# Mutating a minibinder against the ribosomal processing protease Prp

The binding site on Prp, a ribosomal processing cysteine protease from a Clostridiaceae bacterium, posed a problem of mixed chemistry. Its helices presented small and aliphatic residues alongside tyrosines, polar groups and charges of both signs. A binder had to cover the nonpolar surface without stranding polar groups away from water.

Target sequence: MIEVTIYRQKNGFTNAFRMTGHAGQGEYGQDIICAAVSGLAQSIIGSLQEIVGIEPLYTLEEGKIYCEIEEDVLNKSGRIQADALMRTVEIGARQIQASYGSQFLTVFVITSQEGQND

Starting 82-residue minibinder: QLSPETLEIIKNFPKLLKHFQNARDEMLEYLRRAAREALEEDGDDDDDDDDEVEEMVDRVARVFSRLLPRNTARMLPPLLSQ

All structures and outcomes described here were computed rather than measured, so even plausible effects on binding remain predictions. Each step mutated the baseline, the best design up to that point. Residues belong to the binder unless assigned to the target.

## A23Q + T72Q

A23Q + T72Q ranked far worse than the starting design. In the first helix, A23 had rested on target I91, while T72, in the second, had grazed target A36, G39 and L40. The variant could not be placed reliably. Longer polar side chains may have crowded these positions, but neither mutation was tested alone.

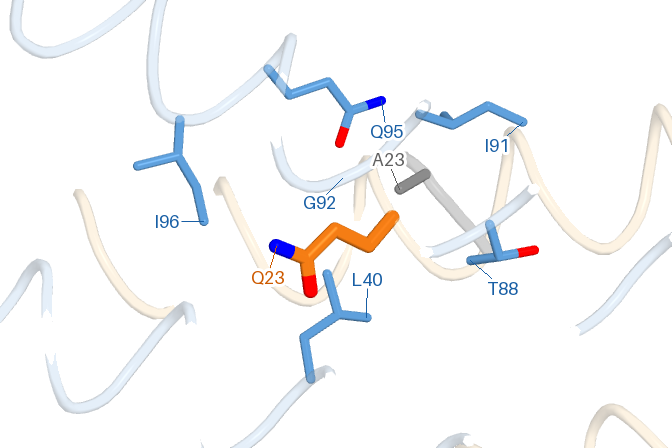
A23Q near target T88, I91 and G92, with the old side chain gray, the new one orange and target residues blue. These views use one predicted model apiece and draw its polar contacts as dashes; a bond that most other predictions lack is treated as absent in the text.

## E5K + N12E

E5K + N12E was predicted to improve binding and became the baseline. Early in the first helix, position 5 exchanged its contacts with target Y28 for a salt bridge to target D31. Whereas N12 had scarcely reached the target, E12 packed against and hydrogen-bonded to both target Y28 and Y100. Nearby E8 gained a hydrogen bond to the backbone of target G29. Both the charge pair and a carboxylate accepting bonds from tyrosine hydroxyls could have contributed.

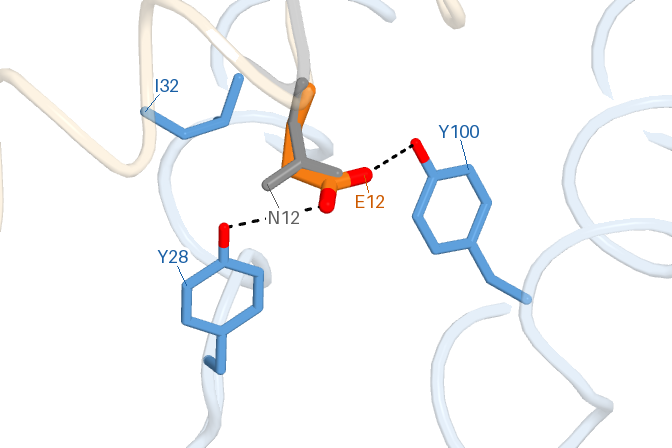
N12E beside target Y28, I32 and Y100.

## K5E + E26R + M75F

With K5E + E26R + M75F, predicted affinity fell. R26 still lay against target I91, and F75 against target A35 and S38. Reversing the charge at position 5, however, removed the salt bridge to target D31, and E8 lost its bond to target G29. These losses offered the likeliest explanation.

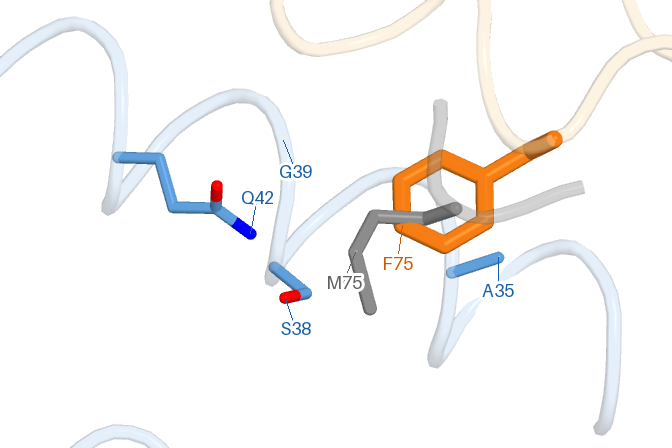
M75F beside target A35, S38, G39 and Q42.

## L67N + L68K

L67N + L68K was predicted to impair binding severely. These second-helix leucines had covered target L40, S43 and G46. In a shifted pose, N67 hydrogen-bonded to the backbone of target G46, but K68 left target L40 and made only glancing contacts. A charge was probably a poor match for that nonpolar patch.

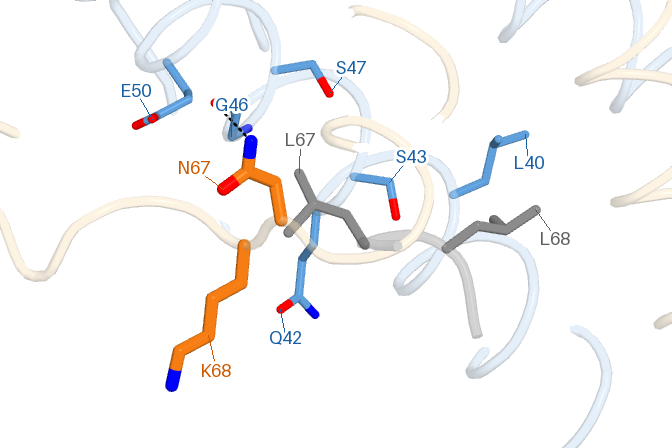
L67N + L68K near target L40, S43, G46 and E50.

## E12R + L76D

E12R + L76D was inferior to the baseline by the score. R12 lay against target Y28 and I32 but formed neither tyrosine hydrogen bond, and D76 gave up the leucine's contact with target I32. Either the missing acceptor or the reduced nonpolar cover could have been responsible.

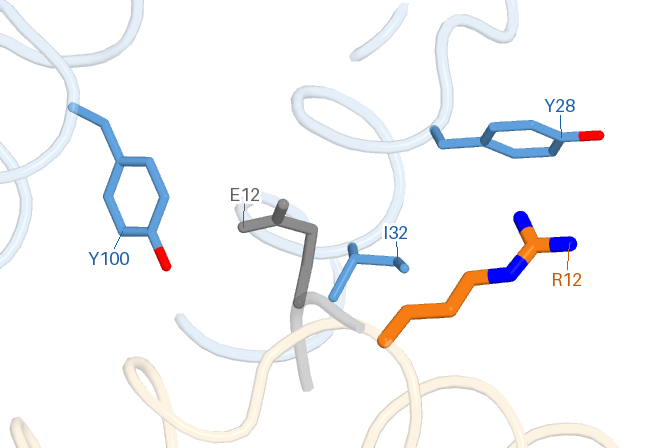
E12R beside target Y28, I32 and Y100.

## I9T + M27R + M56H

Predicted affinity fell sharply with I9T + M27R + M56H. I9 had contacted target I32, M27 target A84 and T88, and M56 target Q81. No dependable pose emerged once all three became more polar. Burying arginine in place of the first helix's M27 was one plausible cost.

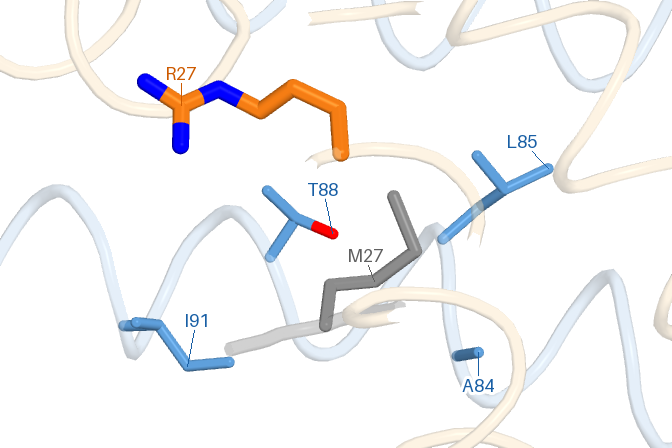
M27R, laid onto the earlier design's pose, near target A84, L85, T88 and I91.

## M27P + T72R

M27P + T72R ranked far below the baseline. M27 had covered target A84 and T88, and T72 had sat against target A36 and G39; the variant's placement was uncertain. Proline may have disrupted the first helix, and arginine may have been too large for the close approach at position 72.

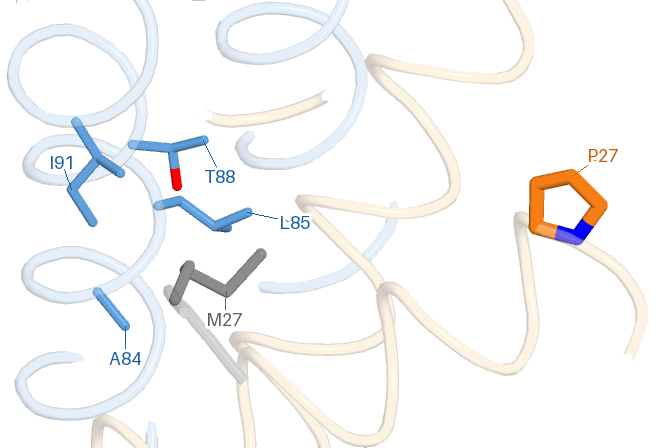
M27P near target A84, L85, T88 and I91.

## L16A + S65T

L16A + S65T was predicted to bind far worse. L16 had nestled among target I32, I33, A36, I96 and Y100, whereas alanine only brushed the last two. E12 also lost its hold on target Y28. Because position 65 made no lasting contact in either form, an underfilled hydrophobic pocket was the probable cause.

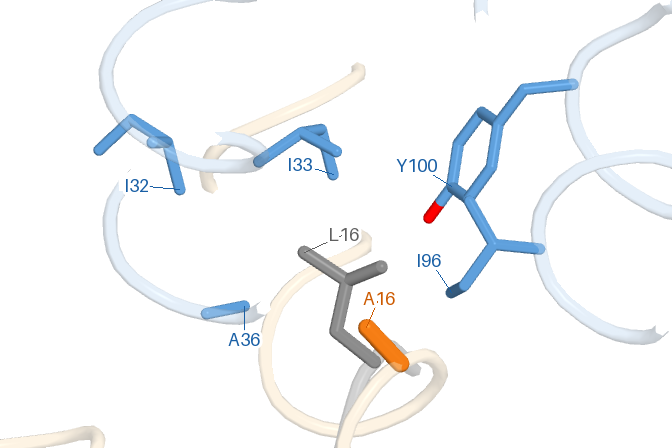
L16A among target I32, I33, A36, I96 and Y100.

## E26R + Y30F

E26R + Y30F left predicted affinity about unchanged, and the baseline was retained. R26 contacted target I91 as glutamate had, presumably through its aliphatic stem. F30 stayed against target A84 and R87 but lacked the tyrosine's hydrogen bonds to target D83 and R87. The ring thus appeared to matter more than its hydroxyl, unless the two mutations offset each other.

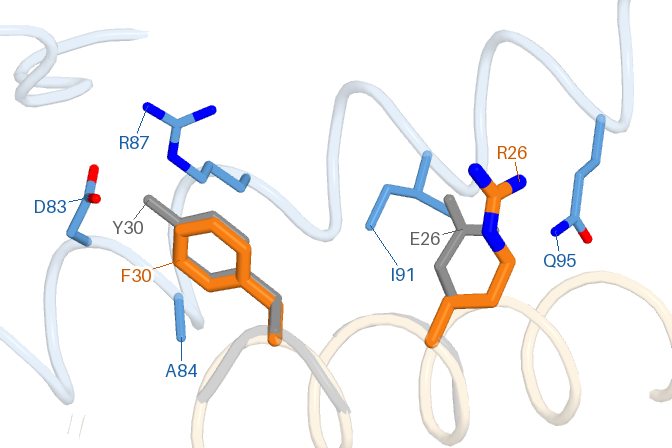
E26R + Y30F near target D83, A84, R87 and I91.

## A34M + F64W

A34M + F64W was predicted to impair binding. Position 34 remained at the fringe of target I80, and W64 met the same target residues as phenylalanine: L40, I44 and T88. These contacts did not explain the result, although lost packing at L16 and T72 suggested that the added bulk disturbed the fit.

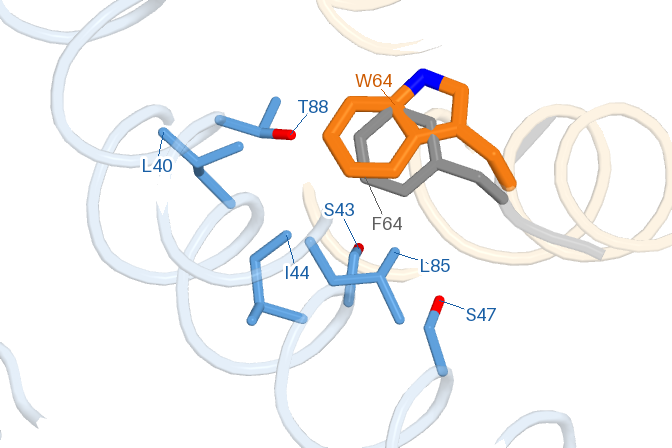
F64W among target L40, I44, L85 and T88.

## E41K + V63A + L68P

E41K + V63A + L68P was far inferior by the score. E41 had formed a salt bridge with target K76, V63 had covered target S47, E50 and I51, and L68 had met target L40. Without a trustworthy pose, charge repulsion, lost packing and distortion of the second helix by proline all remained possible causes.

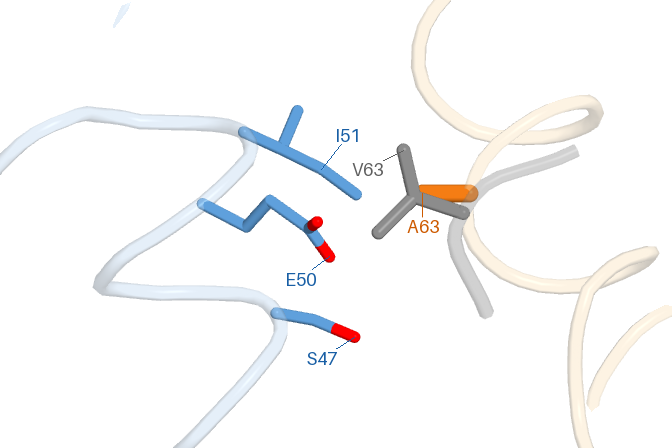
V63A beside target S47, E50 and I51.

## E8V + I9T + L67I

The combination E8V + I9T + L67I ranked worse. V8 kept contact with target Y28 but lost the bond to target G29, and T9 largely withdrew from target I32. I67 lacked the leucine's backbone bond to target S43 and its contact with target G46. The K5 salt bridge and the E12 bond to target Y28 also disappeared, suggesting that the first helix's polar contacts were interdependent.

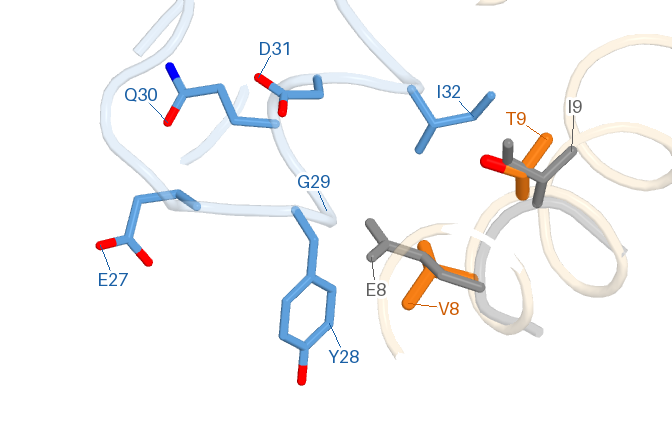
E8V + I9T near target Y28, G29, D31 and I32.

## E12R + R59N

Predicted affinity fell with E12R + R59N. R12 rested on target Y100 without hydrogen-bonding to either tyrosine, and K5 and E8 lost their bonds to target D31 and G29. Position 59 only skimmed the target before and after, so position 12 was the likelier source of the decline.

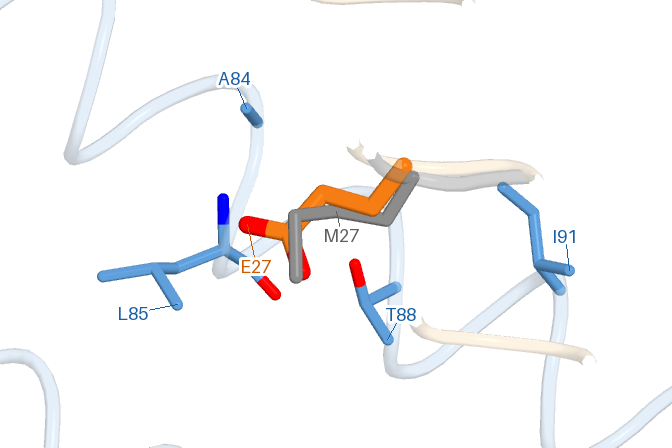
M27E near target A84, L85, T88 and I91.

*Order of the steps: the M27E + L67N variant described next was tried before E12R + R59N; both were made from the same baseline.*

## M27E + L67N

M27E + L67N was predicted to bind far worse. M27 had covered target A84 and T88, and L67 target S43 and G46, but the variant had no reliable placement. Burial of a carboxylate may have been costly. Every replacement of M27 accompanied a large decline, although none was tested alone.

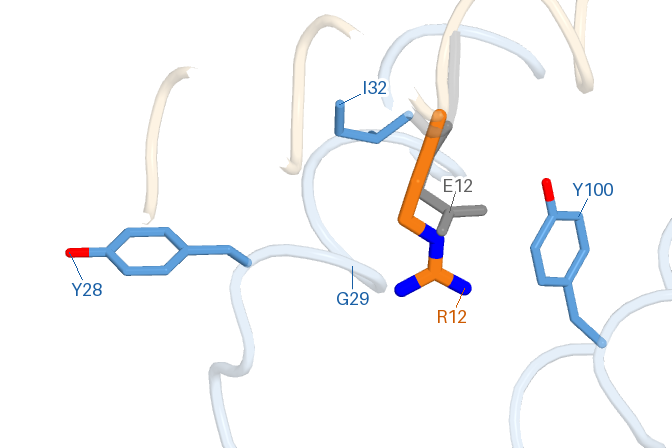
E12R near target Y28, G29, I32 and Y100.

## E12D + E41Q + L68M

E12D + E41Q + L68M ranked worse than the baseline. D12 kept the negative charge but lost both tyrosine hydrogen bonds, probably because it was one methylene shorter. Neutral Q41 lost the salt bridge to target K76. M68 extended its contacts from target L40 to target G39 and S43, apparently without compensating.

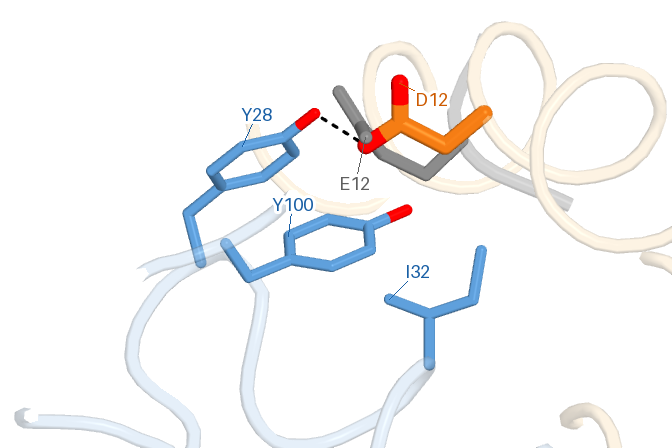
E12D beside target Y28, I32 and Y100.

## F20S + M75W

F20S + M75W was inferior by the score. F20 had filled a hollow lined by target A36, V37, L40, G92 and I96, which serine hardly reached. W75 retained contact with target A35 and S38 and added a hydrogen bond to target Q42. The lost hydrophobic burial probably outweighed that addition.

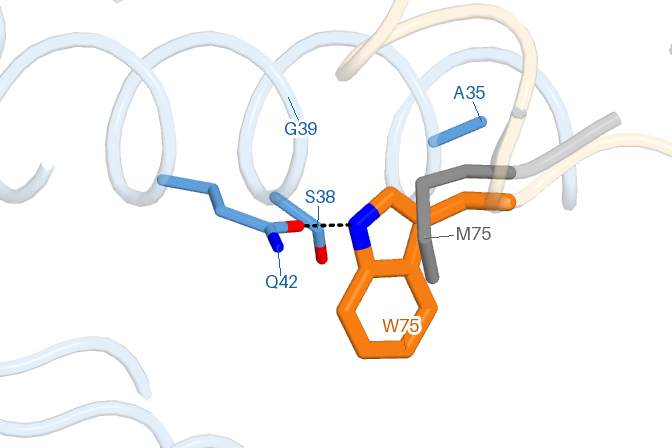
M75W beside target A35, S38, G39 and Q42.

## L67R + P69A + P77R

With L67R + P69A + P77R, predicted affinity rose, and the variant became the baseline. R67 preserved the leucine's contacts with target S43 and G46, adding a hydrogen bond to the backbone of target G46 and a salt bridge to target E50. Its aliphatic stem and charged tip plausibly suited this mixed surface. Positions 69 and 77 made no lasting contacts, but removing their prolines may also have helped the second helix.

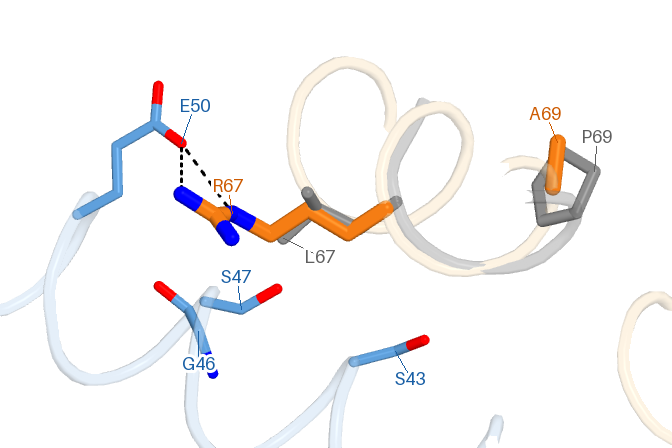
L67R + P69A near target S43, G46, S47 and E50.

## E5K + N12E + L67R + P69A + P77R

The best design overall carried these five mutations and ranked far better than the start.

Final sequence: QLSPKTLEIIKEFPKLLKHFQNARDEMLEYLRRAAREALEEDGDDDDDDDDEVEEMVDRVARVFSRRLARNTARMLRPLLSQ

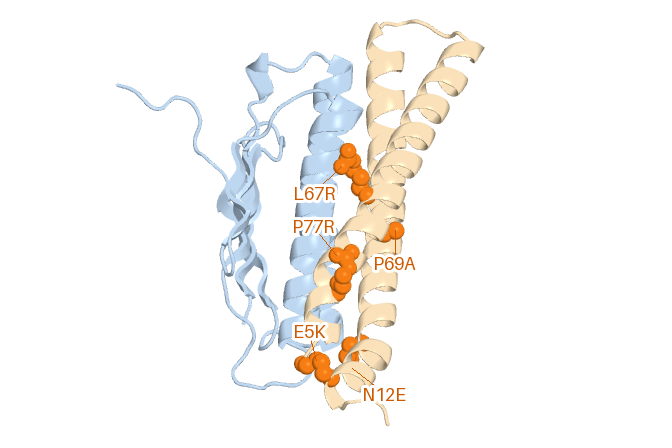
The final complex, with the target pale blue, the binder pale orange and side chains that differ from the start as orange spheres.

## What the target wanted from a binder

The predictions favored a well-filled hydrophobic center: L16 and F20 against the patch around target A36 and I96, M27 on target A84 and T88, and F64 and L68 over target L40. Around it, they favored charged side chains of suitable reach: K5 for target D31, E8 for the backbone of target G29, E12 for target Y28 and Y100, E41 for target K76, and R67 for target E50. Arginine at 26 and phenylalanine at 30 were tolerated together.

Because mutations came in groups, preferences at single positions remained inferences. The predictions argued against shrinking L16 or F20, enlarging A23, F64 or T72, placing charge or proline at 27 or 68, and shortening E12 or reversing its charge.